Mutating an antibody Fv against a site-specific integrase

The target was a site-specific integrase from Eubacteriales, possibly a single domain of it: MQLLNEYIEYIKSIRKLTENTVSSYFIDIKKYLTYIENKSINLFESTENDIISYIIELEKNNVSTATISRSISSIKSFYEYLFLNRYIESNISKNIKKPKIEKKRNRYFKFKRNRGFTRFS

The starting Fv, numbered sequentially along each chain, was: VH: EVQLVQSGAEVKKPGESLKISCKGSGYAFTDYVIGWVRQMPGKGLEWMGDINPKRLKIYYSEKFKVQVTISADKSISTAYLQWSSLKASDTAMYYCARIKNDESDDMDYWGQGTLVTVSS VL: DIVMTQTPLSLSVTPGQPASISCRSSQSLLSSEGNSRLHWYLQKPGQSPQLLIYEASNRFEGVPDRFSGSGSGTDFTLKISRVEAEDVGVYYCMQTVQIPFTFGQGTKVEIK

Predicted starting complex, target first:
Amino acid sequence: MQLLNEYIEYIKSIRKLTENTVSSYFIDIKKYLTYIENKSINLFESTENDIISYIIELEKNNVSTATISRSISSIKSFYEYLFLNRYIESNISKNIKKPKIEKKRNRYFKFKRNRGFTRFS
Amino acid sequence: EVQLVQSGAEVKKPGESLKISCKGSGYAFTDYVIGWVRQMPGKGLEWMGDINPKRLKIYYSEKFKVQVTISADKSISTAYLQWSSLKASDTAMYYCARIKNDESDDMDYWGQGTLVTVSS
Amino acid sequence: DIVMTQTPLSLSVTPGQPASISCRSSQSLLSSEGNSRLHWYLQKPGQSPQLLIYEASNRFEGVPDRFSGSGSGTDFTLKISRVEAEDVGVYYCMQTVQIPFTFGQGTKVEIK
């Protein structure tokens, strides 16, 4: 929970994401962290397969494709933060693909925020 | 105004210990990672490892993890690179660099280097 | 480990002429945000390395606009539109998509 709050402050203050995006990411990541905690998975030792298993769980519970796509985006962003802050050695989520039917295209469609010039401070 | 100032050149014998320093100024020291880069005489650059001074998280290149110890003292804005027993093969230039770890992990500011010479 | 391969390893350039340095990686350098984690450094004779280009194409502050970077994924290029005497040194690419961070072998640029 403390780590999630650090990440939320990072995307709010450094990345300057909108309040709606910040709120959505908080909800998505909190659900994911609850899932891996219930599986007794150490976040810093988690693997790509742990994330895939969570996505499969969402599919089994009939979560919409749009919500699954957003959850993947937020999880990828969270693991990038973990890598940037030296909690993990690489972003284990970088190759995870979104569902084939989605309103937003892959990250090529996503507009880059400025030059990525925001520094974590 | 951002500066990384390293300790001076060292001439040592095999088996001796050594601790070199890198003092950051002109910025909030704990907001950036400090990395160490080795350059052997006439050779290219090698990332040795880095430290996040806020969290004291340290990552080493596998090649260096049993060779050196990386540390920091945030109260004096200083990072350290340390050997318990030097070898002649440790003769090299050692740079510290500030790593922009909030986005890209580029090394934006570098220290002037510390030349370490280990000879009998 | 991600292997970074630079070509050429040495380049002799007439002043005022363009220069081009290639860097190839053994794995994709794209982050999950779509940015290339590839950076270019210049080490002038007797000096520390200095950042030129970060994230493949962004010039660091104070870097002249004759320097430009391009590429994505695994293939990257640094270009100098008109080489000047002060551009002499060794150029390195570096990846930061995963630990350990790795450099290319370096490209020595000289004036002929």
């Amino acid at each position: 929970m403390q780590l999630l709050n650090e990440y939320i402050e990072y995307i709010k203050s450094i990345r300057k994401l909108t309040e709606n995006t910040v709120s959505s990411y908080f909800i998505d990541i909190k659900k994911y962290l609850t899932y891996i905690e219930n599986k007794s998975i150490n976040l810093f030792e988690s693997t790509e397969n742990d994330i895939i298993s969570y996505i499969i769980e969402l599919e089994k519970n009939n979560v919409s494709t749009a919500t699954i796509s957003r959850s993947i985006s937020s999880i990828k962003s969270f693991y990038e933060y973990l890598f940037l802050n030296r909690y993990i050695e690489s972003n284990i989520s970088k190759n995870i693909k979104k569902p084939k039917i989605e309103k937003k295209r892959n990250r090529y469609f996503k507009f880059k925020r400025n030059r990525g010039f925001t520094r974590f401070s | 105004e951002v500066q990384l100032v390293q300790s001076g050149a060292e001439v040592k014998k095999p088996g001796e210990s050594l601790k070199i320093s890198c003092k950051g100024s002109g910025y909030a020291f704990t907001d950036y990672v400090i990395g160490w880069v080795r350059q052997m005489p006439g050779k290219g650059l090698e990332w040795m490892g880095d430290i996040n001074p806020k969290r004291l998280k340290i990552y080493y290149s596998e090649k260096f993890k049993v060779q050196v110890t990386i540390s920091a003292d945030k109260s004096i804005s200083t990072a350290y690179l340390q050997w318990s027993s030097l070898k002649a093969s440790d003769t090299a230039m050692y740079y510290c660099a500030r790593i922009k770890n909030d986005e890209s992990d580029d090394m934006d500011y570098w220290g002037q280097g510390t030349l370490v010479t280990v000879s009998s | 480990d991600i292997v970074m391969t630079q070509t050429p390893l040495s380049l002799s350039v007439t002043p005022g002429q363009p220069a081009s340095i290639s860097c190839r990686s053994s794995q994709s350098l794209l982050s999950s945000e779509g940015n290339s984690r590839l950076h270019w450094y210049l080490q002038k004779p007797g000096q520390s390395p200095q950042l030129l280009i970060y994230e493949a194409s962004n010039r660091f502050e104070g870097v002249p606009d004759r320097f430009s970077g391009s590429g994505s994924g695994t293939d990257f290029t640094l270009k100098i539109s008109r080489v000047e005497a002060e551009d002499v040194g060794v150029y390195y690419c570096m990846q930061t998509v995963q630990i350990p961070f790795t450099f290319g072998q370096g490209t020595k640029v000289e004036i002929k």

All structures and binding changes described here were predicted by computation, not measured.

The first mutant combined heavy-chain D105N with light-chain E33S/S36N. Heavy-chain D105 had formed a salt bridge with target R86, and light-chain E33 another with target R15, while light-chain S36 had no lasting contact. The mutant was predicted to bind more tightly and became the working design. In a shifted pose, N105 hydrogen-bonded to R86, S33 only grazed R15, and light-chain S28 gained a backbone hydrogen bond to target K94. Neither salt bridge seemed essential, although no single mutation could be credited.

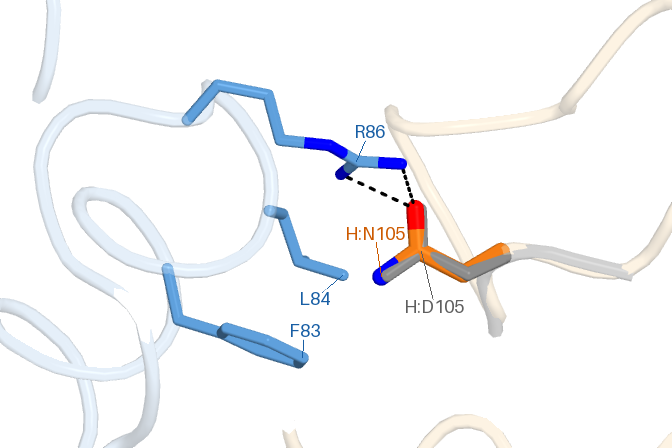
Heavy-chain D105N is shown with target F83, L84 and R86, with the old side chain gray, the new one orange and target residues blue. The close-ups each come from a single predicted structure, whose polar contacts are dashed; the text follows the consensus of the predictions, so the two can differ.

Light-chain R37W replaced an arginine that paired with target E80. Predicted binding tightened, and the mutation was kept. The tryptophan lay against target E80, F83 and L84. Covering this largely nonpolar patch with a broad ring probably outweighed the loss of the salt bridge and of hydrogen bonds to the target backbone at L84 and E89.

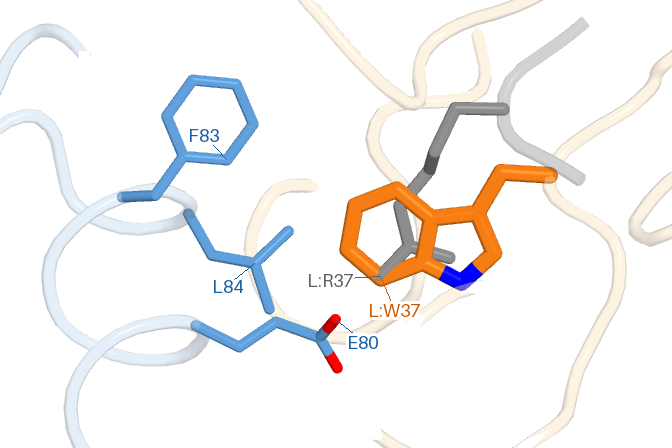
Light-chain R37W is shown with target E80, F83 and L84.

Light-chain S32R lengthened a residue that sat against target K76 and E80 and hydrogen-bonded to the latter. By the model, this mutant was less likely to bind, and it was dropped. The arginine made a salt bridge with E80 and touched target K76 and S77, but it also approached target R15. Repulsion between these positive charges may have cost more than the new pairing returned.

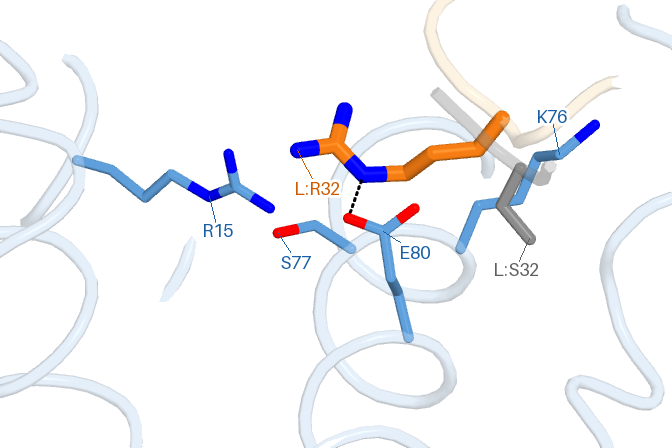
Light-chain S32R is overlaid in the new pose with target R15, K76, S77 and E80.

Heavy-chain V33W/K57Q came together with light-chain T96V/Q98Y. Both original heavy-chain residues had rested on target R86, and both light-chain residues had brushed target F83. The model rated this mutant far less likely to bind, so the working design stood. No reliable pose emerged. Tryptophan may have crowded R86, but its effect could not be separated from the others.

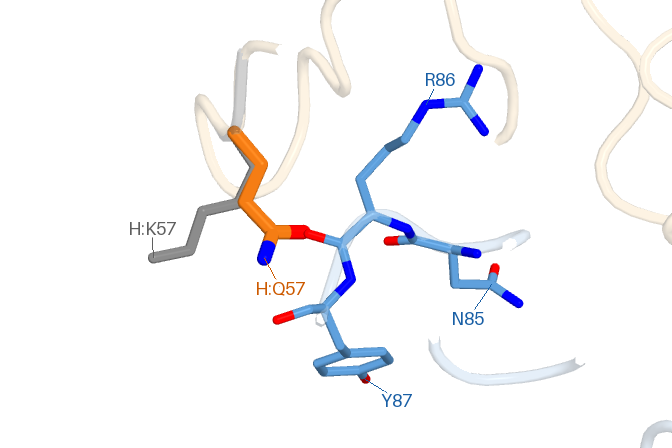
Heavy-chain K57Q is laid onto the earlier pose beside target N85, R86 and Y87.

Heavy-chain A28T altered a CDR-H1 residue with no persistent target contact. Predicted binding was about the same, and alanine stayed. Threonine did not engage the target either, which probably explained the indifference.

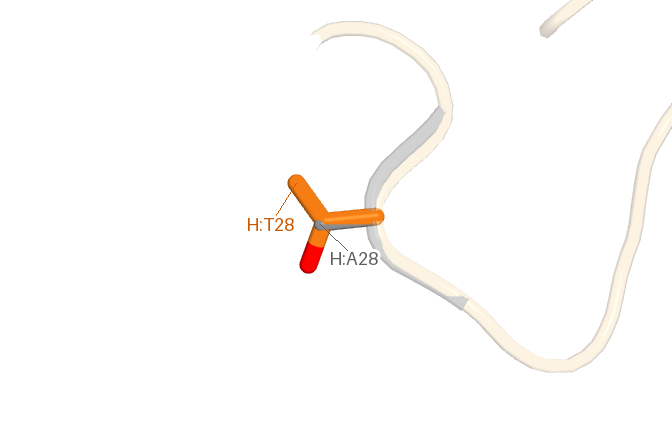
Heavy-chain A28T is shown with no target residue near enough to draw.

The next mutant joined heavy-chain R55Y to light-chain S33D/W37M. R55 had formed a salt bridge with target E6 and both touched and hydrogen-bonded to target Y87. S33 had grazed target R15 and E80, and W37 had covered target E80, F83 and L84. The combination was predicted to bind more weakly and was set aside. Tyrosine lay against target E6, N85 and Y87 and hydrogen-bonded to target Y81, aspartate remained peripheral, and methionine scarcely reached E80. Losing the salt bridge, the tryptophan's packing or both could have explained the decline.

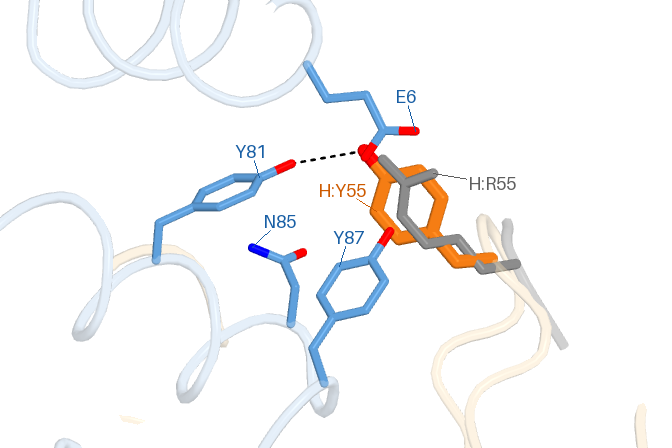
Heavy-chain R55Y is shown with target E6, Y81, N85 and Y87.

Heavy-chain V33Y enlarged the valine resting on target R86. Binding was weaker in the prediction, so valine was retained. Tyrosine still touched R86 and hydrogen-bonded to the backbone of target N85, but the pose moved, and heavy-chain N52 and Y59 lost hydrogen bonds to the target backbone at N85, R86 and I88. Together with the earlier mutant containing V33W, this suggested little room for an aromatic ring here.

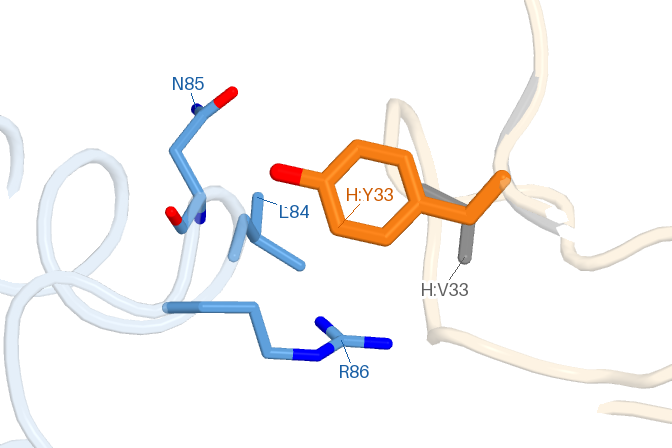
Heavy-chain V33Y is shown with target L84, N85 and R86.

Heavy-chain R55F/Y59E/D102L was combined with light-chain W37L. R55 had engaged target E6 and Y87, and Y59 had hydrogen-bonded to the target backbone at R86, I88 and E89. D102 had contacted target Y10 and I14, and W37 the patch around target F83. This mutant was less likely to bind, by the model, and was not kept. In the altered pose, F55 touched target E6 and N85, L102 rested on Y10, and L37 made no stable contact. E59 lacked the tyrosine's hydrogen bonds and sat near the like charge of target E89. Repulsion and lost packing were both plausible causes.

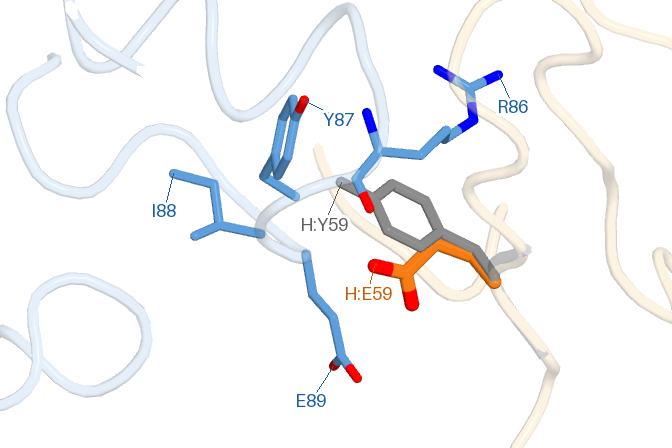
Heavy-chain Y59E is shown with target R86, Y87, I88 and E89.

Heavy-chain R55K accompanied light-chain S33G/T96V. R55 had held target E6 and Y87, whereas S33 had only skimmed target R15 and E80, and T96 target F83. The model predicted weaker binding, leaving the working design unchanged. The pose shifted, G33 and V96 made only glancing contacts, and lysine touched Y87 without the former salt bridge or hydrogen bond. Positive charge alone may not have replaced arginine's branched hydrogen-bonding group, though the other mutations could have contributed.

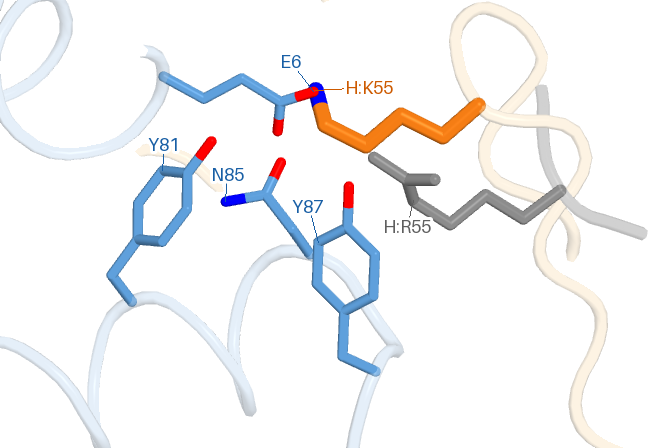
Heavy-chain R55K is shown with target E6, Y81, N85 and Y87.

Light-chain F101M changed a CDR-L3 residue in light contact with target F83 and R86. The mutant was about as likely to bind, by the model, and phenylalanine stayed. Methionine grazed R86, and heavy-chain N101 regained a hydrogen bond to the backbone of target L84. The ring apparently offered little that methionine could not match.

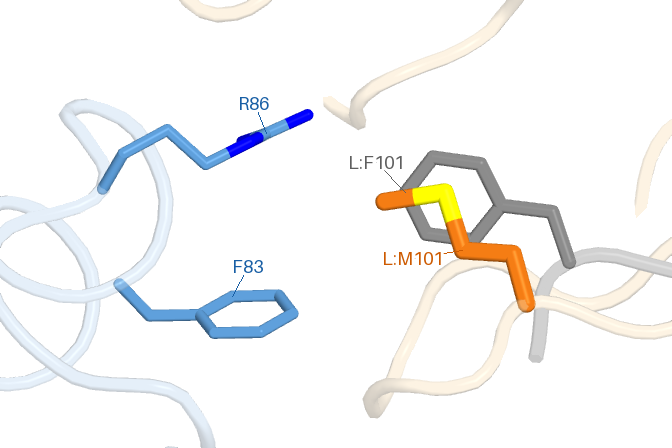
Light-chain F101M is shown with target F83 and R86.

Heavy-chain N105V replaced the CDR-H3 amide that hydrogen-bonded to target R86. The computed likelihood of binding fell sharply, and the mutation was rejected. There was no dependable pose to inspect. Valine's branched, nonpolar side chain cannot accept a hydrogen bond as aspartate and asparagine can, so R86 probably needed a polar partner here.

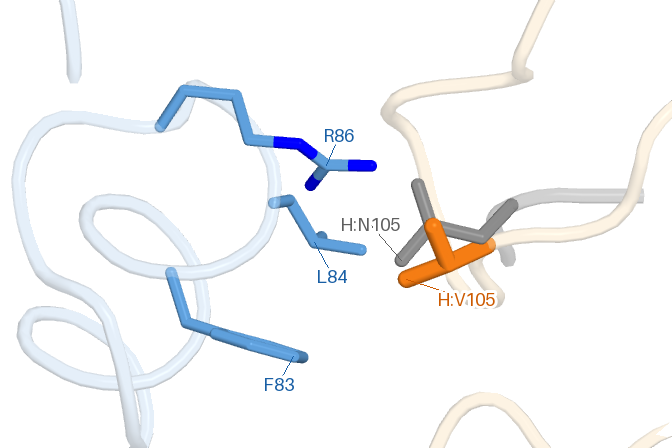
Heavy-chain N105V is shown with target F83, L84 and R86.

Heavy-chain D31S and light-chain L30V altered CDR1 residues that had no stable contact with the target. The pair was predicted to bind more tightly and entered the working design. Serine still made no lasting contact, and valine just brushed target K94, so the contacts did not explain the gain.

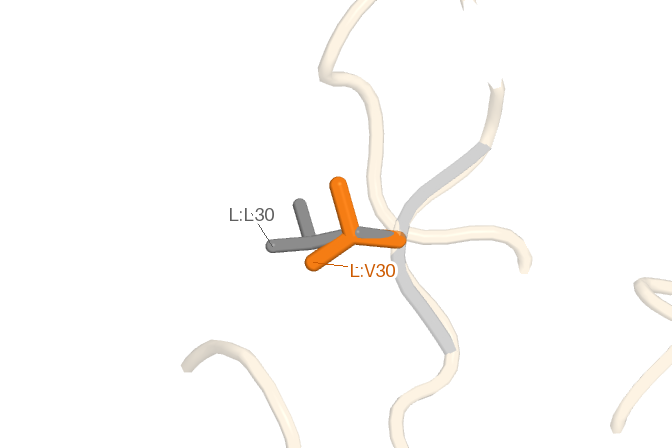
Light-chain L30V is shown with no target residue close enough to draw.

Heavy-chain D50E/K100N was paired with light-chain L29V/N35K. D50 had formed a salt bridge with target R86, and K100 had lain near the like charges of target R115 and R119. L29 had no regular contact, and N35 had grazed target R113. Tighter binding was predicted, and all four mutations were carried forward. Glutamate kept the salt bridge, while the other new residues made no steady contact. As the pose shifted, heavy-chain N101 hydrogen-bonded to the backbone of target L84, and light-chain S31 to target E80. Relief of repulsion through K100N was a plausible contributor, but it was not tested alone.

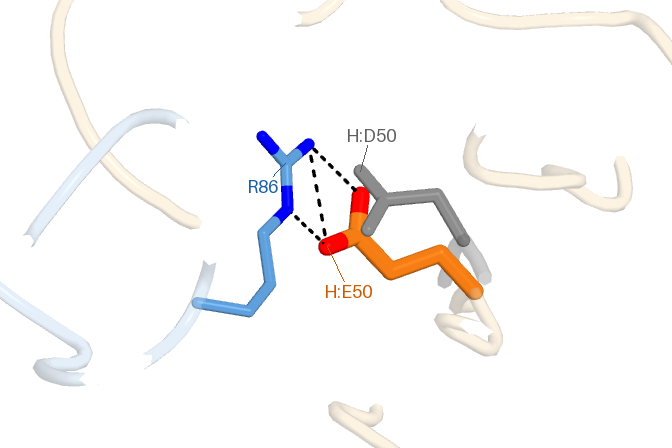
Heavy-chain D50E is shown with target R86.

Heavy-chain E50D with light-chain V30L/W37Y combined two reversions with a smaller aromatic ring. E50 had paired with target R86, V30 had brushed target K94, and W37 had covered target E80, F83 and L84. The mutant was predicted to bind more weakly and was discarded. D50 and L30 kept similar contacts, and tyrosine hydrogen-bonded to E80 while lying on F83 and L84. However, heavy-chain Y59 and N101 lost hydrogen bonds to the target backbone. Those losses may have mattered, but could not be traced to one mutation.

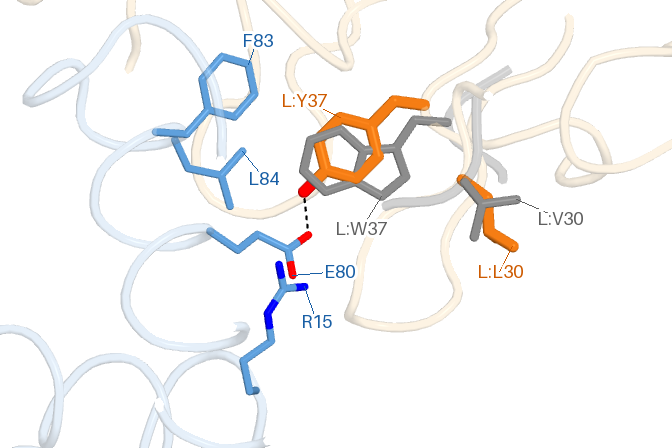
Light-chain V30L/W37Y is shown with target R15, E80, F83 and L84.

The best design carried heavy-chain D31S/D50E/K100N/D105N and light-chain L29V/L30V/E33S/N35K/S36N/R37W. By the model, it was far more likely to bind than the starting Fv, and its interface was predicted with confidence.

Its sequence was: VH: EVQLVQSGAEVKKPGESLKISCKGSGYAFTSYVIGWVRQMPGKGLEWMGEINPKRLKIYYSEKFKVQVTISADKSISTAYLQWSSLKASDTAMYYCARINNDESNDMDYWGQGTLVTVSS VL: DIVMTQTPLSLSVTPGQPASISCRSSQSVVSSSGKNWLHWYLQKPGQSPQLLIYEASNRFEGVPDRFSGSGSGTDFTLKISRVEAEDVGVYYCMQTVQIPFTFGQGTKVEIK

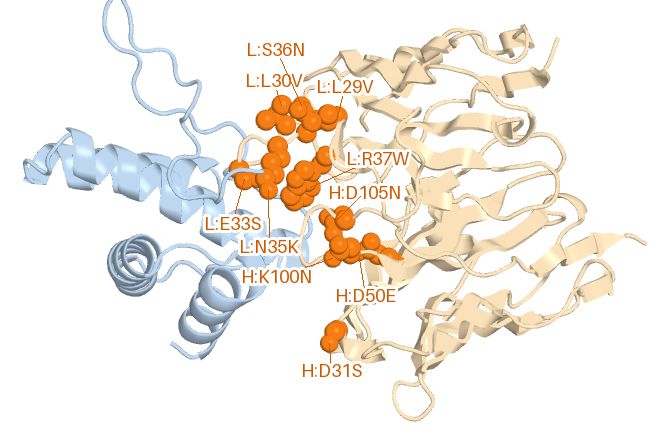
The final complex is shown with the target pale blue, the binder pale orange and side chains differing from the start as orange spheres.

Overall, the predictions favored a binder that surrounded target R86 with an acid at heavy-chain 50, a hydrogen-bond acceptor at heavy-chain 105 and a compact valine at heavy-chain 33. Heavy-chain N52, R55 and Y59 hydrogen-bonded to the target backbone between N85 and E89, although R55 and Y59 were only ever replaced alongside other mutations. On the light chain, the predictions favored tryptophan at 37 over target E80, F83 and L84, and a small serine at 32 beside target K76 and E80. They disfavored an aromatic ring at heavy-chain 33, valine at heavy-chain 105, arginine at light-chain 32 near target R15 and, less certainly, positive charge at heavy-chain 100 near target R115 and R119.